# Exploring a nanobody's interface with a DUF4440 protein

The target is a DUF4440 domain-containing protein from an Acidobacteriota bacterium.

Target sequence: MAEAVLDALAASDVERLEALALSETEFRTVVWPELQSSRPERGLPFEYAWGDLHQKSNNALRRLIAGEAGRRYHLLAVEFDGESTAYDTYTVHRESRLSVRGDDGAELQLRLFGSVLERDGEFKLFSYVVD

Starting nanobody, numbered sequentially: QVQLVESGGGSAQPGGSLRLSCAVSGSTSGIALLGWFRQAPGKQRELVARIFVAGGTTNYADSVKGRFTISRDNGWNTVYLQSNSLKPEDSAVYYCNVYMLRLEEGEEYDYWGQGTQVTVSS

Every structure and outcome here is a computed prediction, and nothing is measured.

## Design 1

Q: What does proline in place of Gly106 do in the binder's CDR3?

A: It is expected to help, and becomes the running best. Proline keeps glycine's backbone hydrogen bond to target Arg94 and adds contact with target Leu35, Val92 and Phe126. Its ring probably suits this hydrophobic patch and may stiffen the loop.

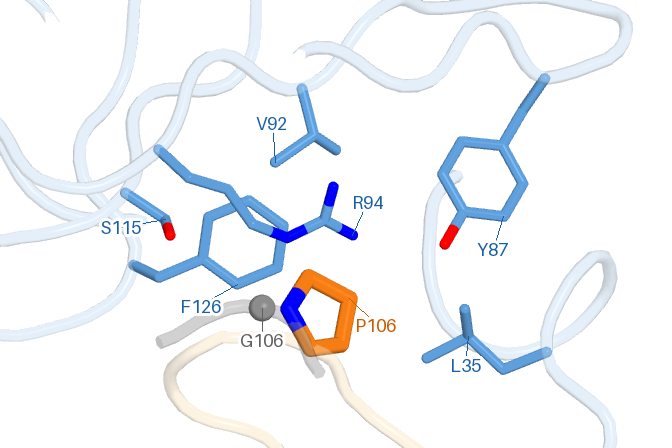
Proline (orange) in place of Gly106 (gray), with target residues in blue, including Leu35, Val92, Arg94 and Phe126. In every panel, a dashed line is a polar contact in that particular model; the text counts only contacts that most of the models share.

## Design 2

Q: What if the binder has aspartate in place of Ser29 and glutamine in place of Glu105?

A: The pair is predicted to be neutral and is not kept. Position 29, in CDR1, has no lasting target contact either way. In CDR3, position 105 retains its hydrogen bonds to target Arg94 and Ser115, which use its backbone.

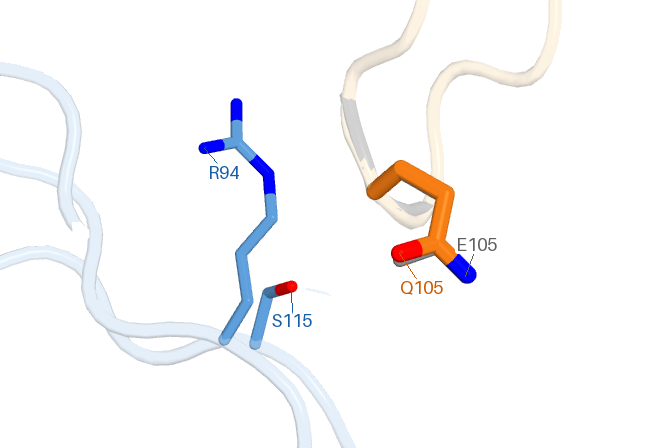
Glutamine in place of Glu105, with target Arg94 and Ser115.

## Design 3

Q: How does asparagine in place of Ala32 fare in CDR1?

A: It ranks lower than the running best. Alanine rests against target Leu44, whereas the larger, polar asparagine finds no stable partner. Neighbouring binder Leu33 also loses target Arg42 and Leu44, and binder Phe52 loses target Pro45.

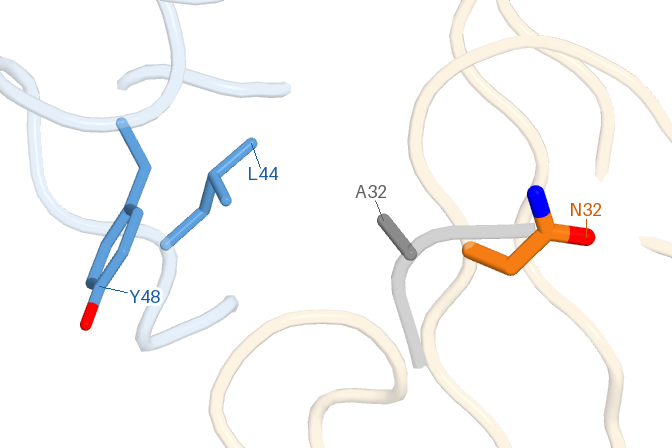
Asparagine in place of Ala32, with target Leu44 and Tyr48.

## Design 4

Q: And leucine in place of Ala32?

A: Predicted affinity is far lower, so alanine stays. Leucine reaches target Tyr48 as well as Leu44, but binder Leu33 and Phe52 lose the same contacts as with asparagine. Extra bulk here, polar or not, seems to disturb the neighbours.

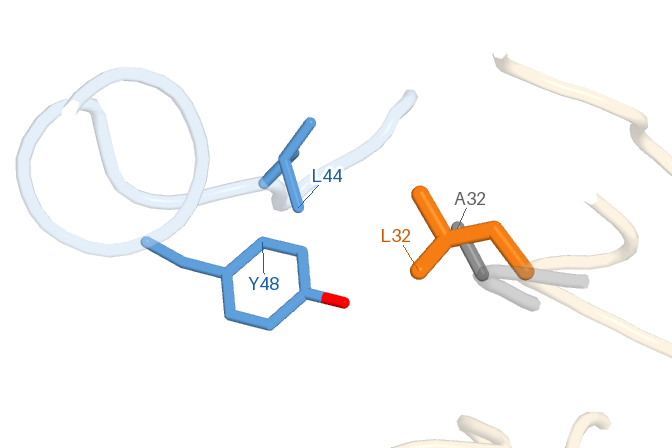
Leucine in place of Ala32, with target Leu44 and Tyr48.

## Design 5

Q: What follows from asparagine in place of Arg50 in CDR2?

A: The mutation is expected to hurt and is dropped. Arginine lies against target Arg42 and hydrogen-bonds to the backbone of target Glu41. The shorter asparagine offers only a hydrogen bond to the Arg42 backbone, suggesting that reach matters.

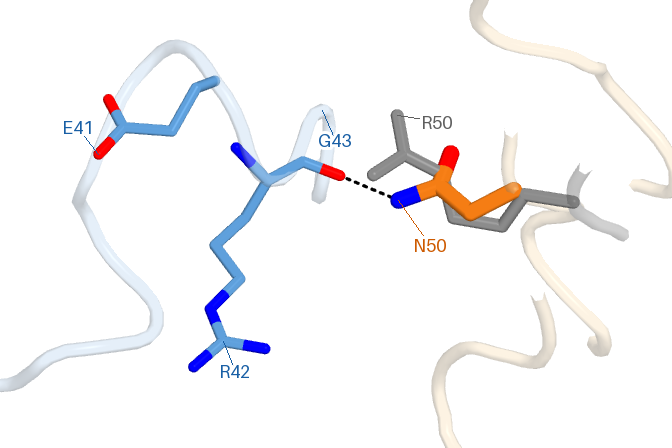
Asparagine in place of Arg50, with target Glu41, Arg42 and Gly43.

## Design 6

Q: How does CDR3 respond to isoleucine in place of Tyr99?

A: The design ranks lower and is set aside. Tyrosine contacts target Ser37, Arg42 and Leu44 and hydrogen-bonds to the Ser37 backbone. Isoleucine keeps only Arg42, perhaps because it covers less surface than an aromatic ring.

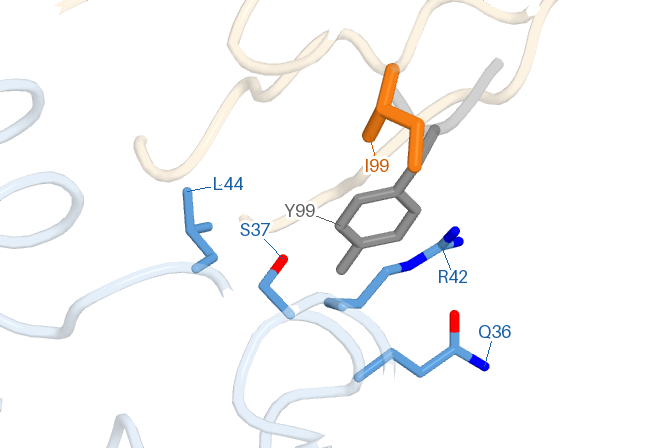
Isoleucine in place of Tyr99, with target Ser37, Arg42 and Leu44.

## Design 7

Q: What about tryptophan in place of the binder's Arg50?

A: It is predicted to be strongly deleterious, so arginine remains. The hydrogen bond to target Glu41 disappears, the ring merely grazes target Arg42 and Gly43, and the nanobody shifts position. Both replacements suggest that this site prefers a long, flexible hydrogen-bond donor.

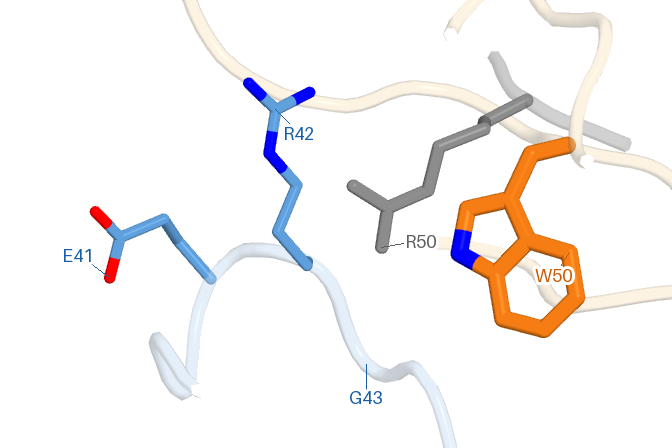
Tryptophan in place of Arg50, with target Glu41, Arg42 and Gly43.

## Design 8

Q: What happens with valine in place of Leu103 and glutamine in place of Glu105 in CDR3?

A: Predicted affinity is much lower, and the running best stands. Leucine touches target Ala49, and valine adds target Phe27 and Leu53. However, position 105 loses its backbone bonds to target Arg94 and Ser115, binder Tyr99 its bond to target Ser37, and binder Pro106 its contact with target Leu35. Glutamine appeared harmless in design 2, so valine or the combination may unsettle the loop.

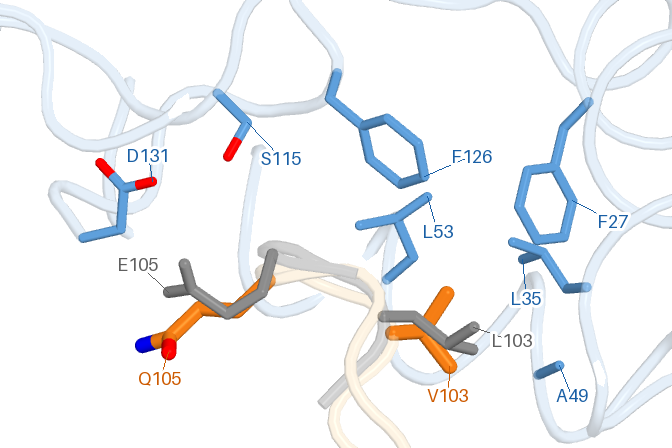
Valine in place of Leu103 and glutamine in place of Glu105, with target Phe27, Ala49, Leu53 and Ser115.

## Design 9

Q: What if CDR3 carries phenylalanine in place of Tyr99, valine in place of Leu103, glutamine in place of Glu105 and leucine in place of Glu107?

A: This design ranks higher, and all four mutations enter the running best. Phenylalanine lacks tyrosine's hydrogen bond but keeps its packing partners and adds target Gln36. Valine extends beyond target Ala49 to Phe27, Asp52 and Leu53, and this time glutamine retains both backbone bonds. Binder Leu107 just brushes target Arg94, where glutamate had no stable contact. Compared with design 8, the mutation at 99, at 107 or at both reverses the outcome.

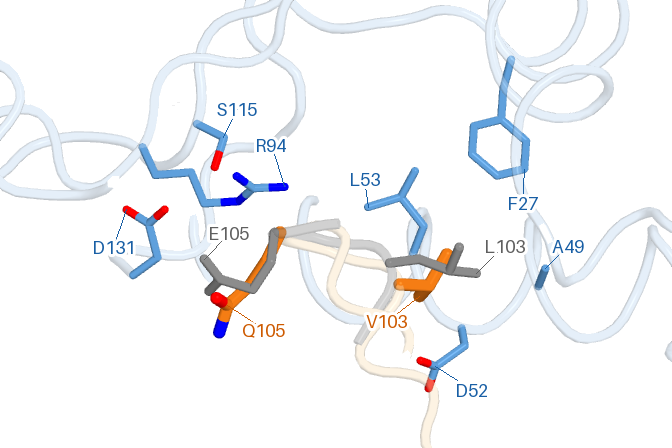
Valine in place of Leu103 and glutamine in place of Glu105, with target Phe27, Leu53, Arg94 and Ser115.

## Design 10

Q: How does the binder fare with asparagine in place of Phe52, proline in place of Ala54, aspartate in place of Glu104 and valine in place of Pro106?

A: The set is expected to hurt and is not kept. Asparagine trades phenylalanine's packing against target Leu44, Pro45 and Tyr48 for a hydrogen bond to the target's Gly43 backbone, although position 54 gains target Leu44. Aspartate loses the salt bridge to target Lys56, and valine loses target Leu35. Any of these losses could contribute.

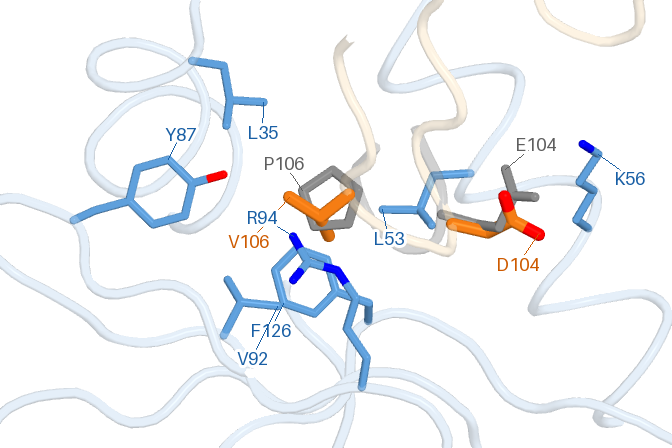
Valine in place of Pro106 and aspartate in place of Glu104, with target Leu35, Lys56, Val92 and Phe126.

## Design 11

Q: What do proline in place of Leu33 and aspartate in place of Glu108 do to the binder?

A: The design ranks far lower, so neither carries forward. Leucine sits against target Arg42 and Leu44, while proline hardly reaches Leu44. Aspartate keeps a hydrogen bond to target Ser37 but gives up glutamate's packing against target Leu35 and Gln36 and its bonds to the target backbone. Both replacements may be too short, though their effects cannot be separated.

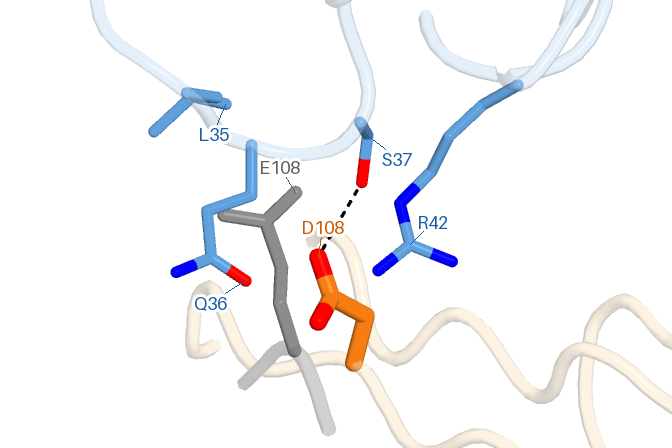
Aspartate in place of Glu108, with target Leu35, Gln36 and Ser37.

## Design 12

Q: What if the binder takes asparagine in place of Phe52, aspartate in place of Glu104, valine in place of Pro106 and arginine in place of Leu107?

A: Predicted affinity is lower, leaving the running best unchanged. Aspartate preserves the salt bridge to target Lys56 here, but phenylalanine's packing is again largely lost, and valine exchanges target Leu35 for Tyr87. The new arginine also brings a positive charge beside target Arg94, which may repel it.

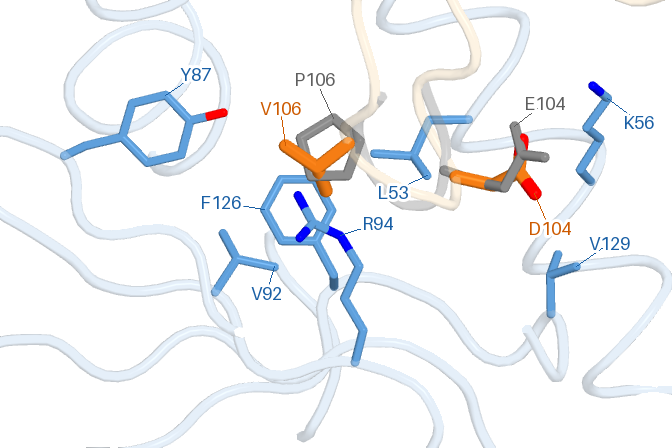
Valine in place of Pro106 and aspartate in place of Glu104, with target Lys56, Tyr87, Val92 and Phe126.

## Design 13

Q: What does aspartate in place of the binder's Ser29 do alone?

A: It ranks about the same, and serine stays. Neither side chain engages the target consistently, in keeping with design 2.

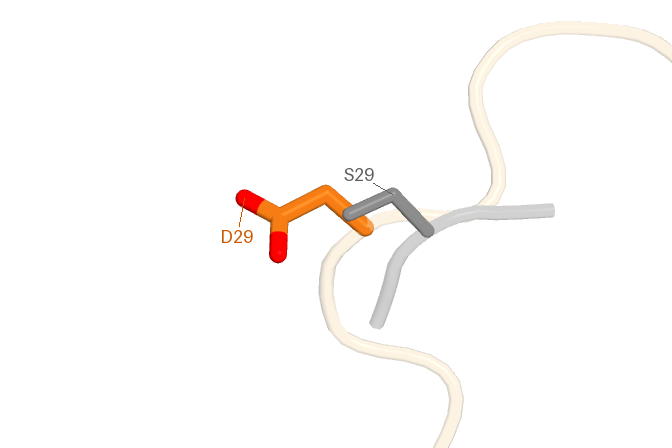
Aspartate in place of Ser29, with no target residue near enough to draw.

## Design 14

Q: How do glutamine in place of Met100 and leucine in place of Arg102 fare in CDR3?

A: The pair is predicted to be beneficial and joins the running best. Neither position holds a stable target contact before or after. Elsewhere, binder Glu104 gains a backbone bond to target Ser115 but loses target Val129, and binder Phe99 loses target Gln36 and Leu44. These contacts do not clearly explain the gain.

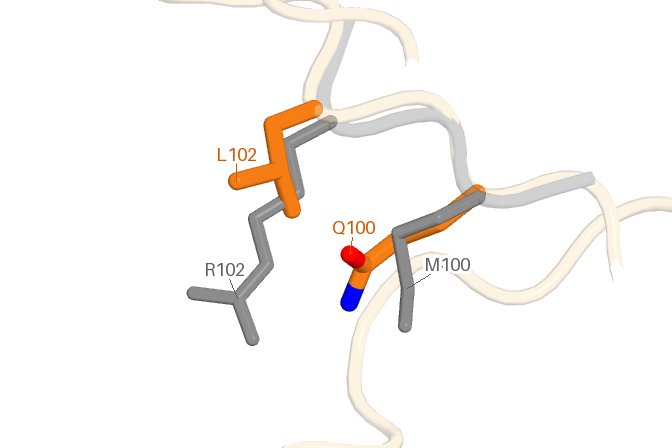
Glutamine in place of Met100 and leucine in place of Arg102, with no target residue near enough to draw.

## Design 15

Q: What about a binder with methionine in place of Phe52, lysine in place of Glu104, threonine in place of Gln105 and leucine in place of Pro106?

A: The combination is predicted to be deleterious and is dropped. Methionine loses target Tyr48, lysine cannot form the salt bridge to target Lys56, and positions 104 and 105 both lose their backbone bonds to target Ser115. Leucine still finds hydrophobic partners, but its backbone bond moves from target Arg94 to Tyr87. No single mutation can be blamed.

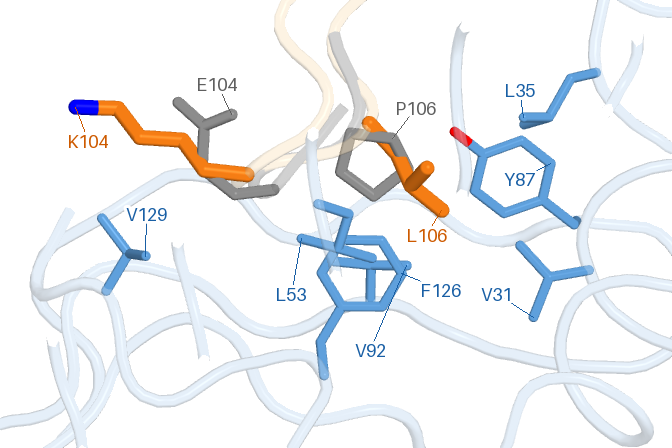
Leucine in place of Pro106 and lysine in place of Glu104, with target Leu35, Tyr87, Phe126 and Val129.

## What this target wants from a binder

Design 14 is the overall best and ranks far higher than the start. Its new residues are Phe99, Gln100, Leu102, Val103, Gln105, Pro106 and Leu107.

Final sequence: QVQLVESGGGSAQPGGSLRLSCAVSGSTSGIALLGWFRQAPGKQRELVARIFVAGGTTNYADSVKGRFTISRDNGWNTVYLQSNSLKPEDSAVYYCNVFQLLVEQPLEYDYWGQGTQVTVSS

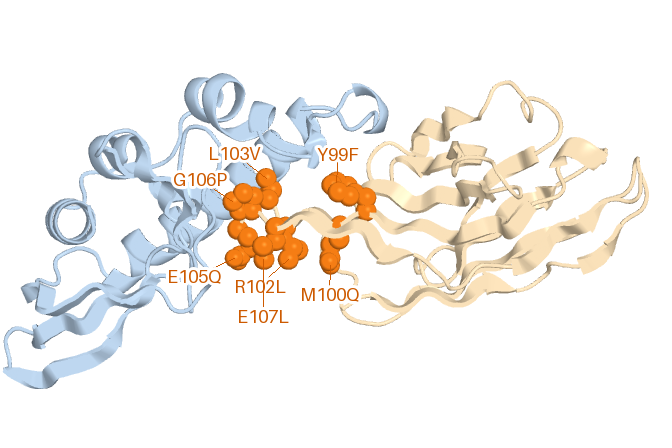
The final complex, with the target pale blue, the binder pale orange and the mutated side chains as orange spheres.

In CDR3, the predictions favor proline at 106 against target Leu35, Val92 and Phe126, the only gain traced to a single mutation. They also favor an aromatic ring at 99 beside target Ser37 and Arg42. Binder Val103 meets target Phe27 and Leu53, but its value depends on the surrounding loop.

The best model's polar contacts include binder Glu108 with the backbone of target Gln36 and Ser37, binder Glu104 with target Lys56, and the unvaried binder Asp110 with target Arg42. The CDR3 backbone bonds to target Arg94 and Ser115.

Facing the target stretch from Glu41 to Tyr48, the predictions favor a binder with small Ala32, hydrophobic Leu33, long Arg50 and aromatic Phe52. They argue against enlarging position 32, putting asparagine or tryptophan at 50, or removing the ring at 99. Replacing binder Leu33, Phe52, Glu104 or Glu108 also looks unfavorable, though that evidence comes only from combined mutations.